Engineer: How does a small binder grip a site that mixes charged side chains with prolines, aromatic rings and exposed backbone? The target is the cupin fold metalloprotein WbuC N-terminal domain-containing protein from Pontiella.

Target sequence: MTEKTDYPMALPPPDGPLTAIGEELLAGGKAASRKSPRGRIIQPLHKQGGDLLQRMLNTLQPGSYIRPHRHAPGRGESIVVLSGTLLYLTFTEEGAVDVVLRLKAGAPEFGVDTEGGIWHCFMALEPDTVLFEVKPGPYDAKADKEFAPWAPEEYSPESAAYLGELLDYAAKHHTCISMKWPDEP

Starting 65-residue minibinder: MNEYDEWDDTAEGIPSNEAAGLAYLASQLEILMRRLKKIGDEDSLAMAAEVEQMIKEIKQMLREM

In silico complex, binder last:
């Protein structure tokens, strides 16, 4: 285990220059995420921190809490749901929920693309939810993310209640890209 | 060391010990499960059942450690 933890937060990238993304690869993340104290695990497909294109599998179980965060301007990302169902939320600068998306593998909406600078988080709505994520490299811890000060920290006493509030909100607003998309000039 | 752990850009404030982390996750899931049952709609109850199963599995892992 690393000095930071005695359990993994990531699986190692697959060996070799070519990897088929299929059920056998996904099974590893599903099993590992169920054992994870965080209820989720990534598997990078890029081999080096210096790679210009970061892409990874991210496997989440229900109840795993990702604190709302944003990436630097110019650092957009795409997410495609390969298995399961994802609730994807964006937030205003003040922390109010803005866009609510339900993304499901094989359904009419199964992915999301976003620019940097937008507050967002996401969570699994069913077991063994697997995402394919693409984001710019190279990896840079200083430039990659900012956590929302209005949202509870992961592993804080408030996080479970907050996650439940987001789920309750989404249940009331789960049908739209945004609650307030003006169509009028 | 697992150098790839640092590439998880959502990590913050995490427990260093696996058993402590699993115990914490189980306790958080208990709270979430009760909240979902209180909300009470069909989707929330279905998720509560899945979370309940996850809690059982985590507790089993802790017993075996």
């Amino acid at each position: 285990m690393t000095e930071k933890t005695d359990y993994p937060m990531a699986l190692p990238p697959p060996d070799g220059p070519l990897t088929a993304i299929g059920e056998e690869l996904l099974a590893g993340g599903k099993a590992a995420s169920r054992k994870s104290p965080r209820g989720r695990i990534i598997q990078p497909l890029h081999k080096q921190g210096g790679d210009l294109l970061q892409r990874m599998l991210n496997t989440l179980q229900p109840g795993s809490y990702i604190r709302p965060h944003r990436h630097a301007p110019g650092r957009g990302e795409s997410i495609v749901v390969l298995s399961g169902t994802l609730l994807y939320l964006t937030f205003t600068e003040e922390g109010a929920v803005d866009v609510v998306l339900r993304l499901k593998a094989g359904a009419p909406e199964f992915g999301v693309d976003t620019e940097g600078g937008i507050w967002h988080c996401f969570m699994a709505l069913e077991p063994d939810t697997v995402l394919f994520e693409v984001k710019p490299g190279p990896y840079d811890a200083k430039a990659d993310k900012e956590f929302a000060p209005w949202a509870p920290e992961e592993y804080s006493p408030e996080s479970a209640a907050y996650l439940g509030e987001l789920l309750d909100y989404a249940a009331k607003h789960h049908t739209c890209i945004s609650m307030k998309w003006p169509d009028e000039p | 060391m697992n150098e790839y752990d640092e590439w998880d850009d959502t990590a913050e404030g995490i427990p260093s010990n696996e058993a402590a982390g699993l115990a914490y996750l189980a306790s958080q899931l208990e709270i979430l499960m009760r909240r979902l049952k209180k909300i009470g709609d069909e989707d929330s109850l279905a998720m509560a059942a899945e979370v309940e199963q996850m809690i059982k599995e985590i507790k089993q892992m802790l017993r075996e450690m």

Analyst: It has to pair polar groups while covering the nonpolar patches, here using a long N-terminal loop and two helices. All structures and binding outcomes are computed, with each verdict resting on a predicted interface rather than a measurement.

Engineer: In what direction, if any, would the binder replacement G21I move binding?

Analyst: Sharply downward, by prediction. Gly21, in the first helix, only grazes the target's Pro37, and with isoleucine no reliable binding pose emerges. There may be no room for a side chain here.

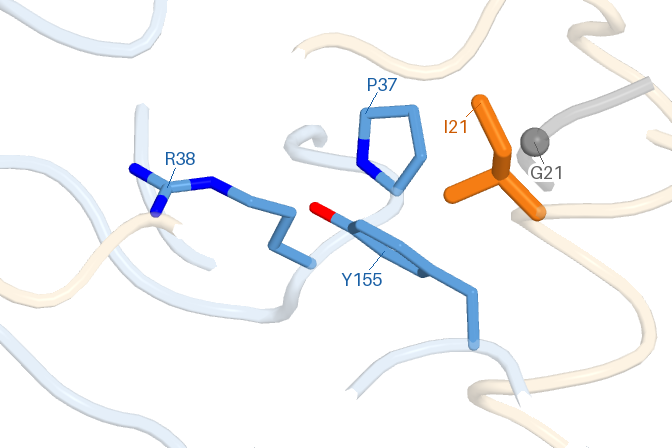
G21I near the target's Pro37, Arg38 and Tyr155, with the old side chain in gray, the new in orange and target residues in blue. These views use one predicted model apiece and draw its polar contacts as dashes; some don't hold up in repeat predictions, and the text doesn't count them.

Engineer: What is the expected outcome of P15Y?

Analyst: Likely impaired relative to the reference, the best design so far. The loop's Pro15 rests against the target's Tyr155 and makes a backbone hydrogen bond to its Tyr7. Tyrosine keeps only the Tyr155 contact, and the binder's Ser16 and Glu18 lose their bonds to the target's Asp6. Proline's rigid ring may hold this stretch in shape.

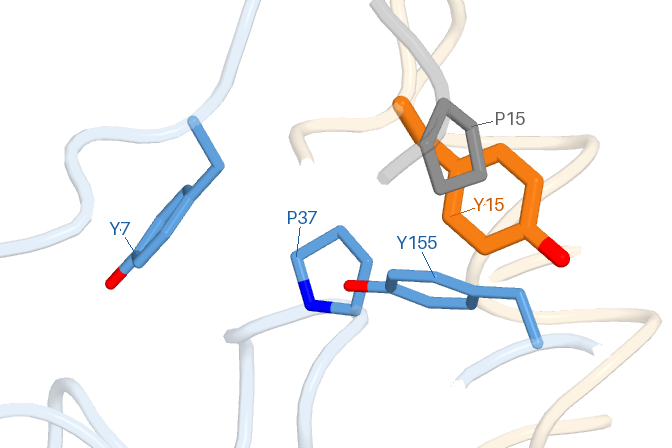
P15Y with the target's Tyr7, Pro37 and Tyr155.

Engineer: Is E18K positive, negative or null for affinity?

Analyst: Null, most likely. Glu18, early in the first helix, sits near the target's similarly charged Asp6. Lysine removes that pairing and keeps the backbone bond to Asp6 and the contacts with the target's Tyr7 and Pro37. Charge appears to matter little here.

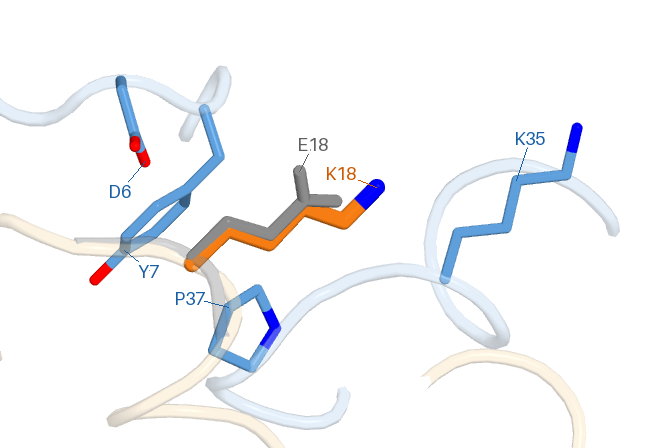
E18K with the target's Asp6, Tyr7, Lys35 and Pro37.

Engineer: What happens when the binder carries N2G?

Analyst: Binding probably stays level. The loop's Asn2 hydrogen-bonds to the backbone of the target's Ala10, while glycine makes no lasting contact. New backbone bonds from the binder's Ala11 and Glu12 may compensate.

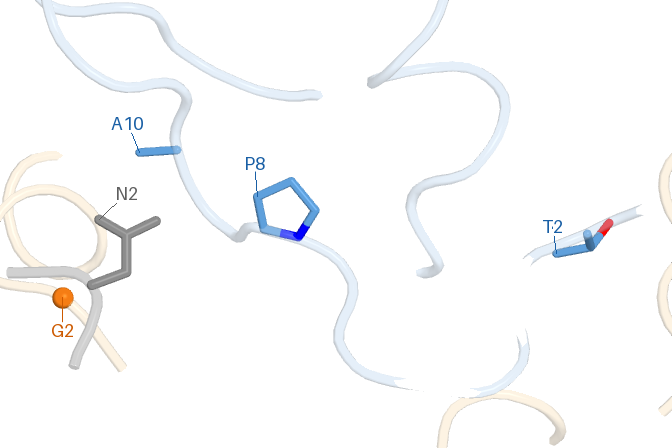
N2G with the target's Thr2, Pro8 and Ala10.

Engineer: Does L22I reduce affinity?

Analyst: Yes, predicted affinity falls. Leu22, in the first helix, lies against the target's Pro37, which isoleucine scarcely reaches. The binder's Ser16 and Glu18 also lose their bonds to the target's Asp6. Branching closer to the backbone may spoil the fit.

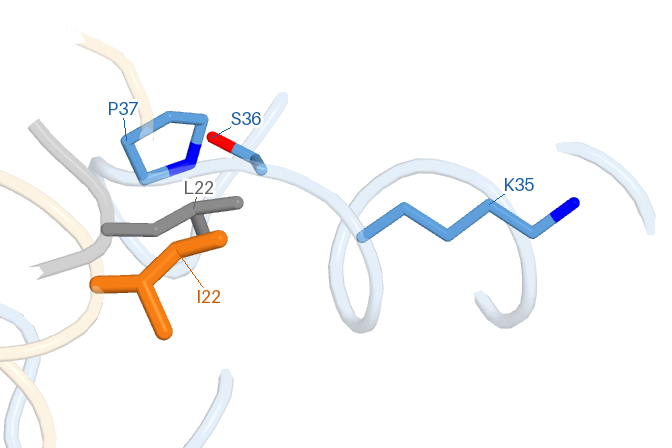
L22I with the target's Lys35, Ser36 and Pro37.

Engineer: Which way would E12M/G21Q move binding?

Analyst: Steeply downward, in the prediction. The loop's Glu12 forms a salt bridge with the target's Arg67 and contacts its Phe147 and Glu153, while Gly21 skims its Pro37. The variant has no dependable pose. Crowding at position 21 would fit the G21I result, but this trial cannot separate the replacements.

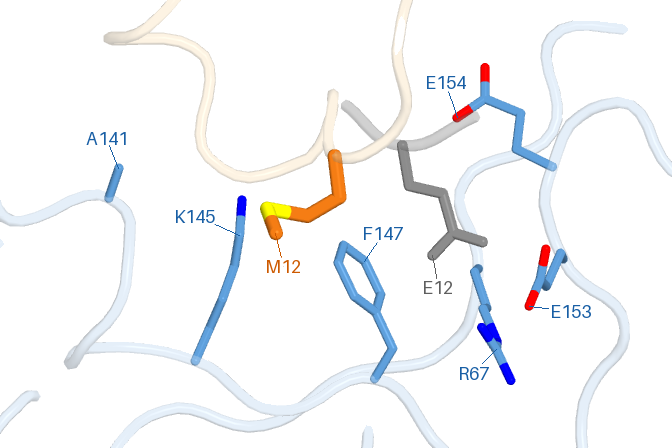
E12M with the target's Arg67, Ala141, Lys145, Phe147, Glu153 and Glu154.

Engineer: What is expected of E12I alone?

Analyst: Likely comparable to the reference. Isoleucine keeps the contact with the target's Phe147, giving up both the salt bridge to Arg67 and the like-charge pairing with Glu153. Those changes may cancel.

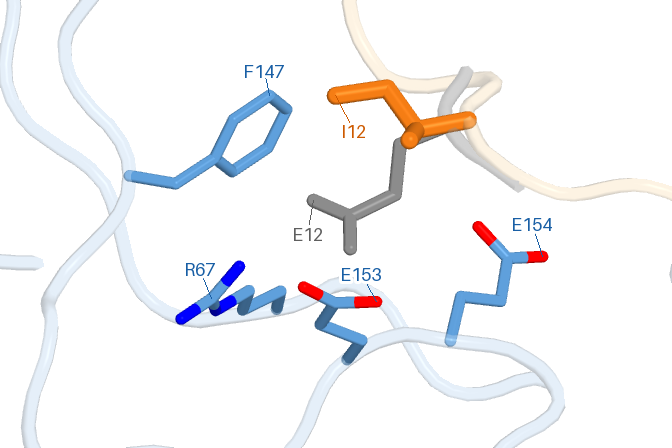
E12I with the target's Arg67, Phe147, Glu153 and Glu154.

Engineer: How does D8Q rate for affinity?

Analyst: Most likely null. The loop's Asp8 forms a salt bridge with the target's Arg38 and touches its Ile42. Neutral glutamine keeps only the latter. The binder's Asp9 also loses its bridge to the target's Lys135 but gains a backbone bond to Arg38, so the loop seems able to trade polar partners.

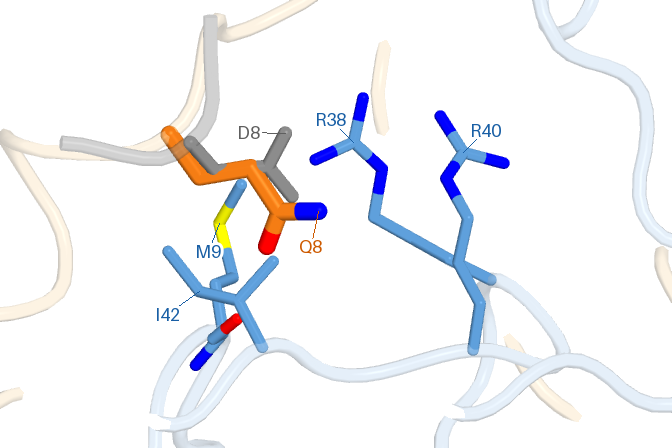
D8Q with the target's Met9, Arg38, Arg40 and Ile42.

Engineer: What happens with M61K?

Analyst: Binding probably holds level. Met61, in the second helix, leans on the target's Lys35, and lysine only brushes it. That contact apparently contributes little.

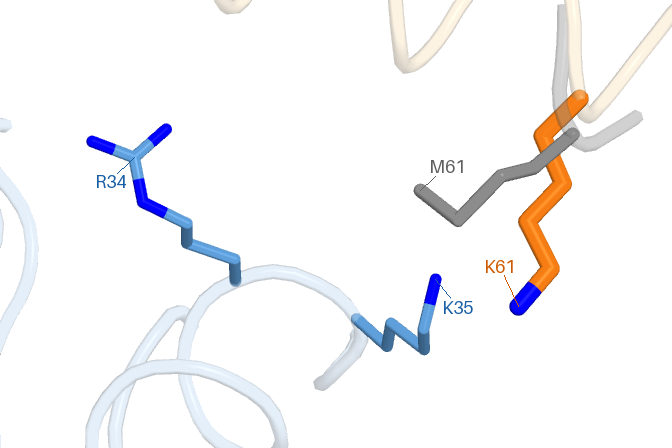
M61K with the target's Arg34 and Lys35.

Engineer: Does E18D/L22I reduce affinity?

Analyst: Yes, affinity is predicted to decrease. The shorter Asp18 loses the backbone bond to the target's Asp6 and the contact with its Pro37, yet keeps the like-charge pairing. Ile22 again has little hold on Pro37. L22I alone gives a similar setback, so E18D need not be responsible. The starting design remains the reference.

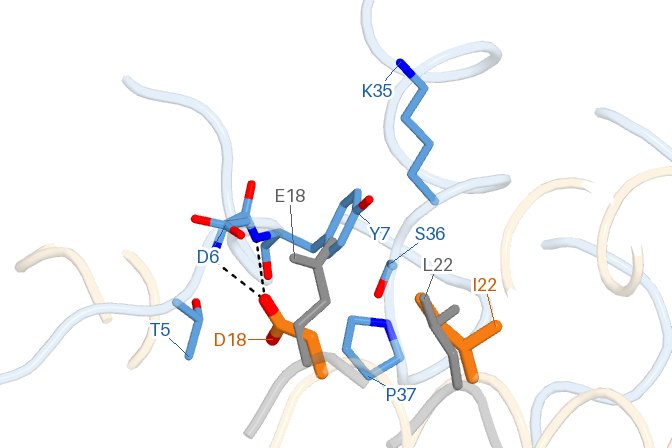
E18D/L22I with the target's Thr5, Asp6, Tyr7, Lys35, Ser36 and Pro37.

Engineer: In what direction, if any, would I31F move binding?

Analyst: Upward, by prediction, making this the reference. Ile31, in the first helix, contacts Ala160 on a target helix, and phenylalanine extends to Ala161 too. The broad ring plausibly covers more of this nonpolar patch.

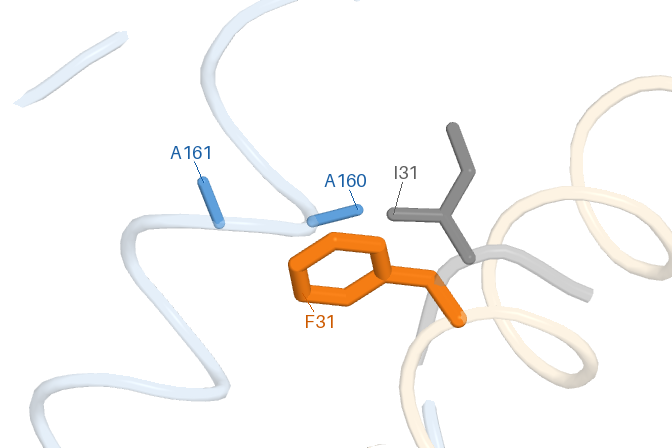
I31F with the target's Ala160 and Ala161.

Engineer: What is the expected outcome of P15W on that design?

Analyst: Likely severely impaired relative to the reference. Tryptophan keeps the contact with the target's Tyr155 and adds its Pro37, but loses proline's backbone bond to Tyr7. As with tyrosine, a large ring seems a poor substitute for proline's constraint, although the contacts don't explain the size of the drop.

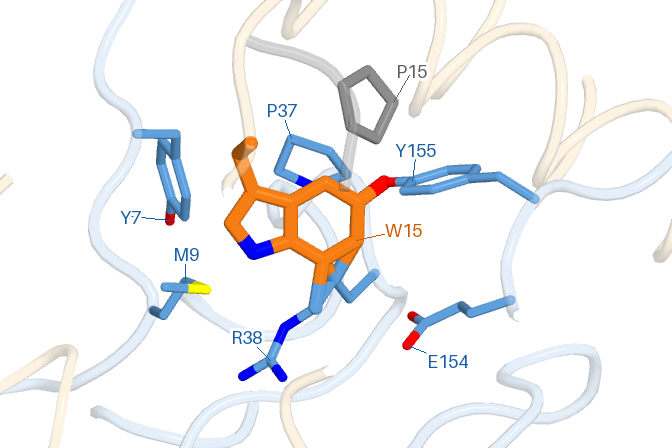
P15W with the target's Tyr7, Met9, Pro37, Arg38, Glu154 and Tyr155.

Engineer: Is E12P positive, negative or null?

Analyst: Null, most likely. Proline gives up glutamate's contacts with the target's Arg67, Phe147 and Glu153, and just skims its Glu154 and Tyr155. Meanwhile the binder's Asn17 gains a hydrogen bond to the target's Asp6. Alongside E12I, this suggests the salt bridge is dispensable.

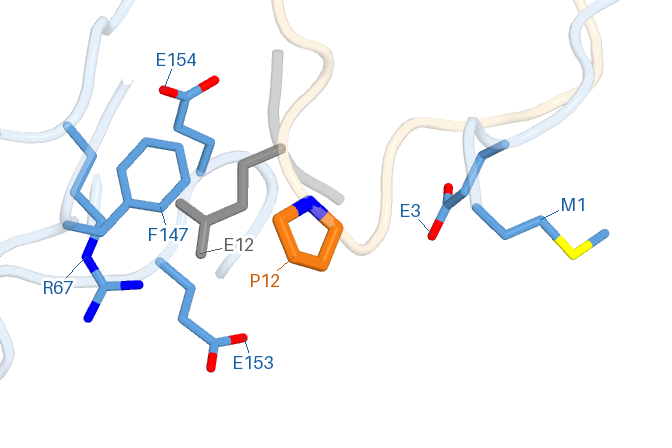
E12P with the target's Met1, Glu3, Arg67, Phe147, Glu153 and Glu154.

Engineer: What happens when the binder carries E30V?

Analyst: Binding probably improves, and this becomes the reference. Glu30, in the first helix, has no stable target contact, whereas valine settles against the target's Ala160. The pose also shifts: the binder's Ala20 meets the target's Pro37, Leu22 leaves it, and Pro15 loses its bond to the target's Tyr7. A nonpolar side chain presumably suits the alanine surface better than a carboxylate, though the gain may come from the whole rearrangement.

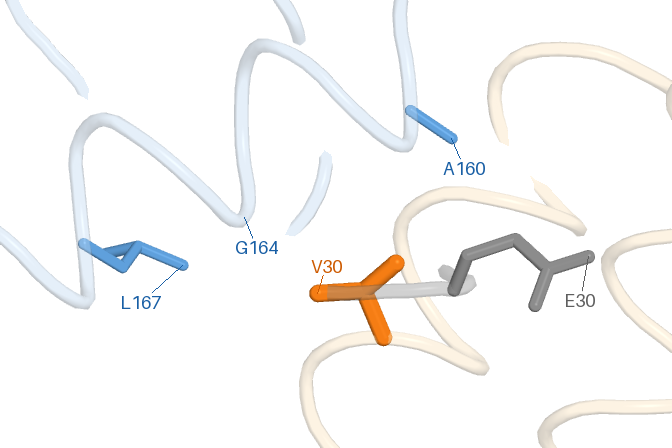
E30V with the target's Ala160, Gly164 and Leu167, the old binder laid onto the new pose.

Engineer: Does Q28R/F31I reduce affinity?

Analyst: No, predicted affinity increases, and both replacements pass into the reference. In the shifted pose, Phe31 contacts the target's Pro62, Gly63 and Leu167. Isoleucine keeps Pro62 and Leu167 and exchanges Gly63 for Leu163. Nearby on the same binder helix, Gln28 grazes the target's Pro62 and Gly63, and arginine grazes only Pro62. An aliphatic side chain may nest better among these leucines, but neither replacement can be credited alone.

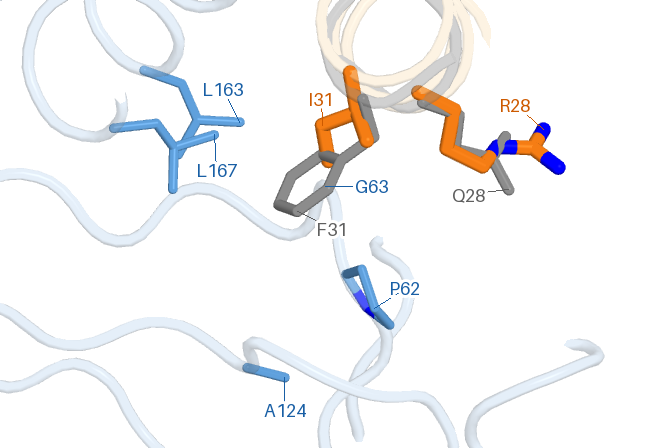
Q28R/F31I with the target's Pro62, Gly63, Ala124, Leu163 and Leu167.

Engineer: Which way, if any, would N17H/Y24R move binding?

Analyst: It is predicted to stay put, so the reference stands. Both positions are in the first helix. Asn17 hydrogen-bonds to the target's Thr5, Asp6 and Tyr7, while histidine only lies against Tyr7 and Pro37. Tyr24 covers the target's Pro37 through Gly39, Gly63 and Ser64. Arginine covers less but bonds to the backbone of the target's Pro62, and the binder's Pro15 regains its bond to Tyr7. Gains and losses may balance.

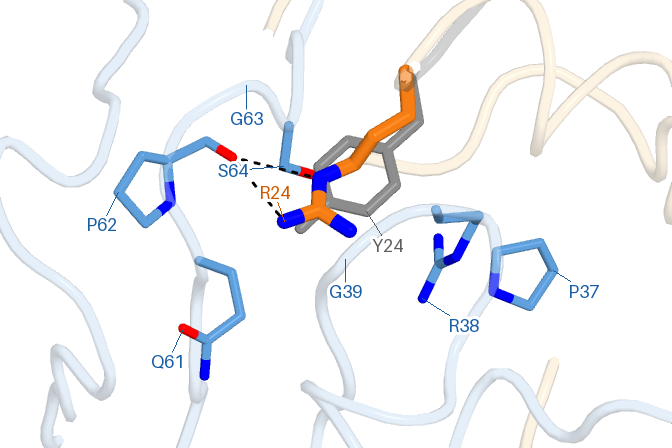
Y24R with the target's Pro37, Arg38, Gly39, Gln61, Pro62, Gly63 and Ser64.

Engineer: Which design is best overall?

Analyst: The one carrying Q28R/E30V, with position 31 back to isoleucine. It is predicted to bind far better than the start, with a confidently modelled interface.

Final sequence: MNEYDEWDDTAEGIPSNEAAGLAYLASRLVILMRRLKKIGDEDSLAMAAEVEQMIKEIKQMLREM

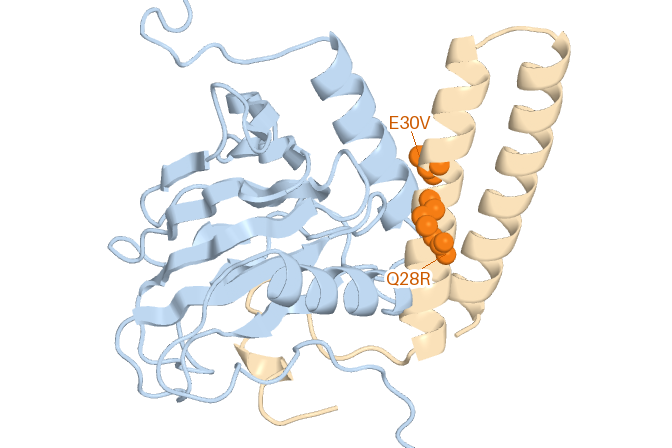
The final complex, with the target in pale blue, the binder in pale orange and side chains that differ from the start as orange spheres.

Engineer: What does this target want from a binder?

Analyst: The predictions favor nonpolar side chains where the first helix meets the target's helix: Val30 against Ala160, and Ile31 against Pro62, Leu163 and Leu167. The preferred shape at position 31 may depend on the pose, and Arg28's own contribution is unresolved.

The binder's loop supplies much of the remaining modelled interface. Aromatic Tyr4 covers the target's Pro12 and Pro13, and Trp7 its Pro44, His46 and Tyr139. Asp5 and Thr10 provide hydrogen bonds, and Asp9 pairs with the target's Lys135. None of these is replaced in a trial, so their importance is inferred from contacts. Binder positions 2, 8, 12, 18 and 61 tolerate the single replacements tried, as do 17 and 24 when changed together.

Judging from the earlier pose, the predictions also favor keeping Pro15, Gly21 and Leu22 near the target's Tyr155 and Pro37, and avoiding large aromatics at 15, bulk at 21 and isoleucine at 22.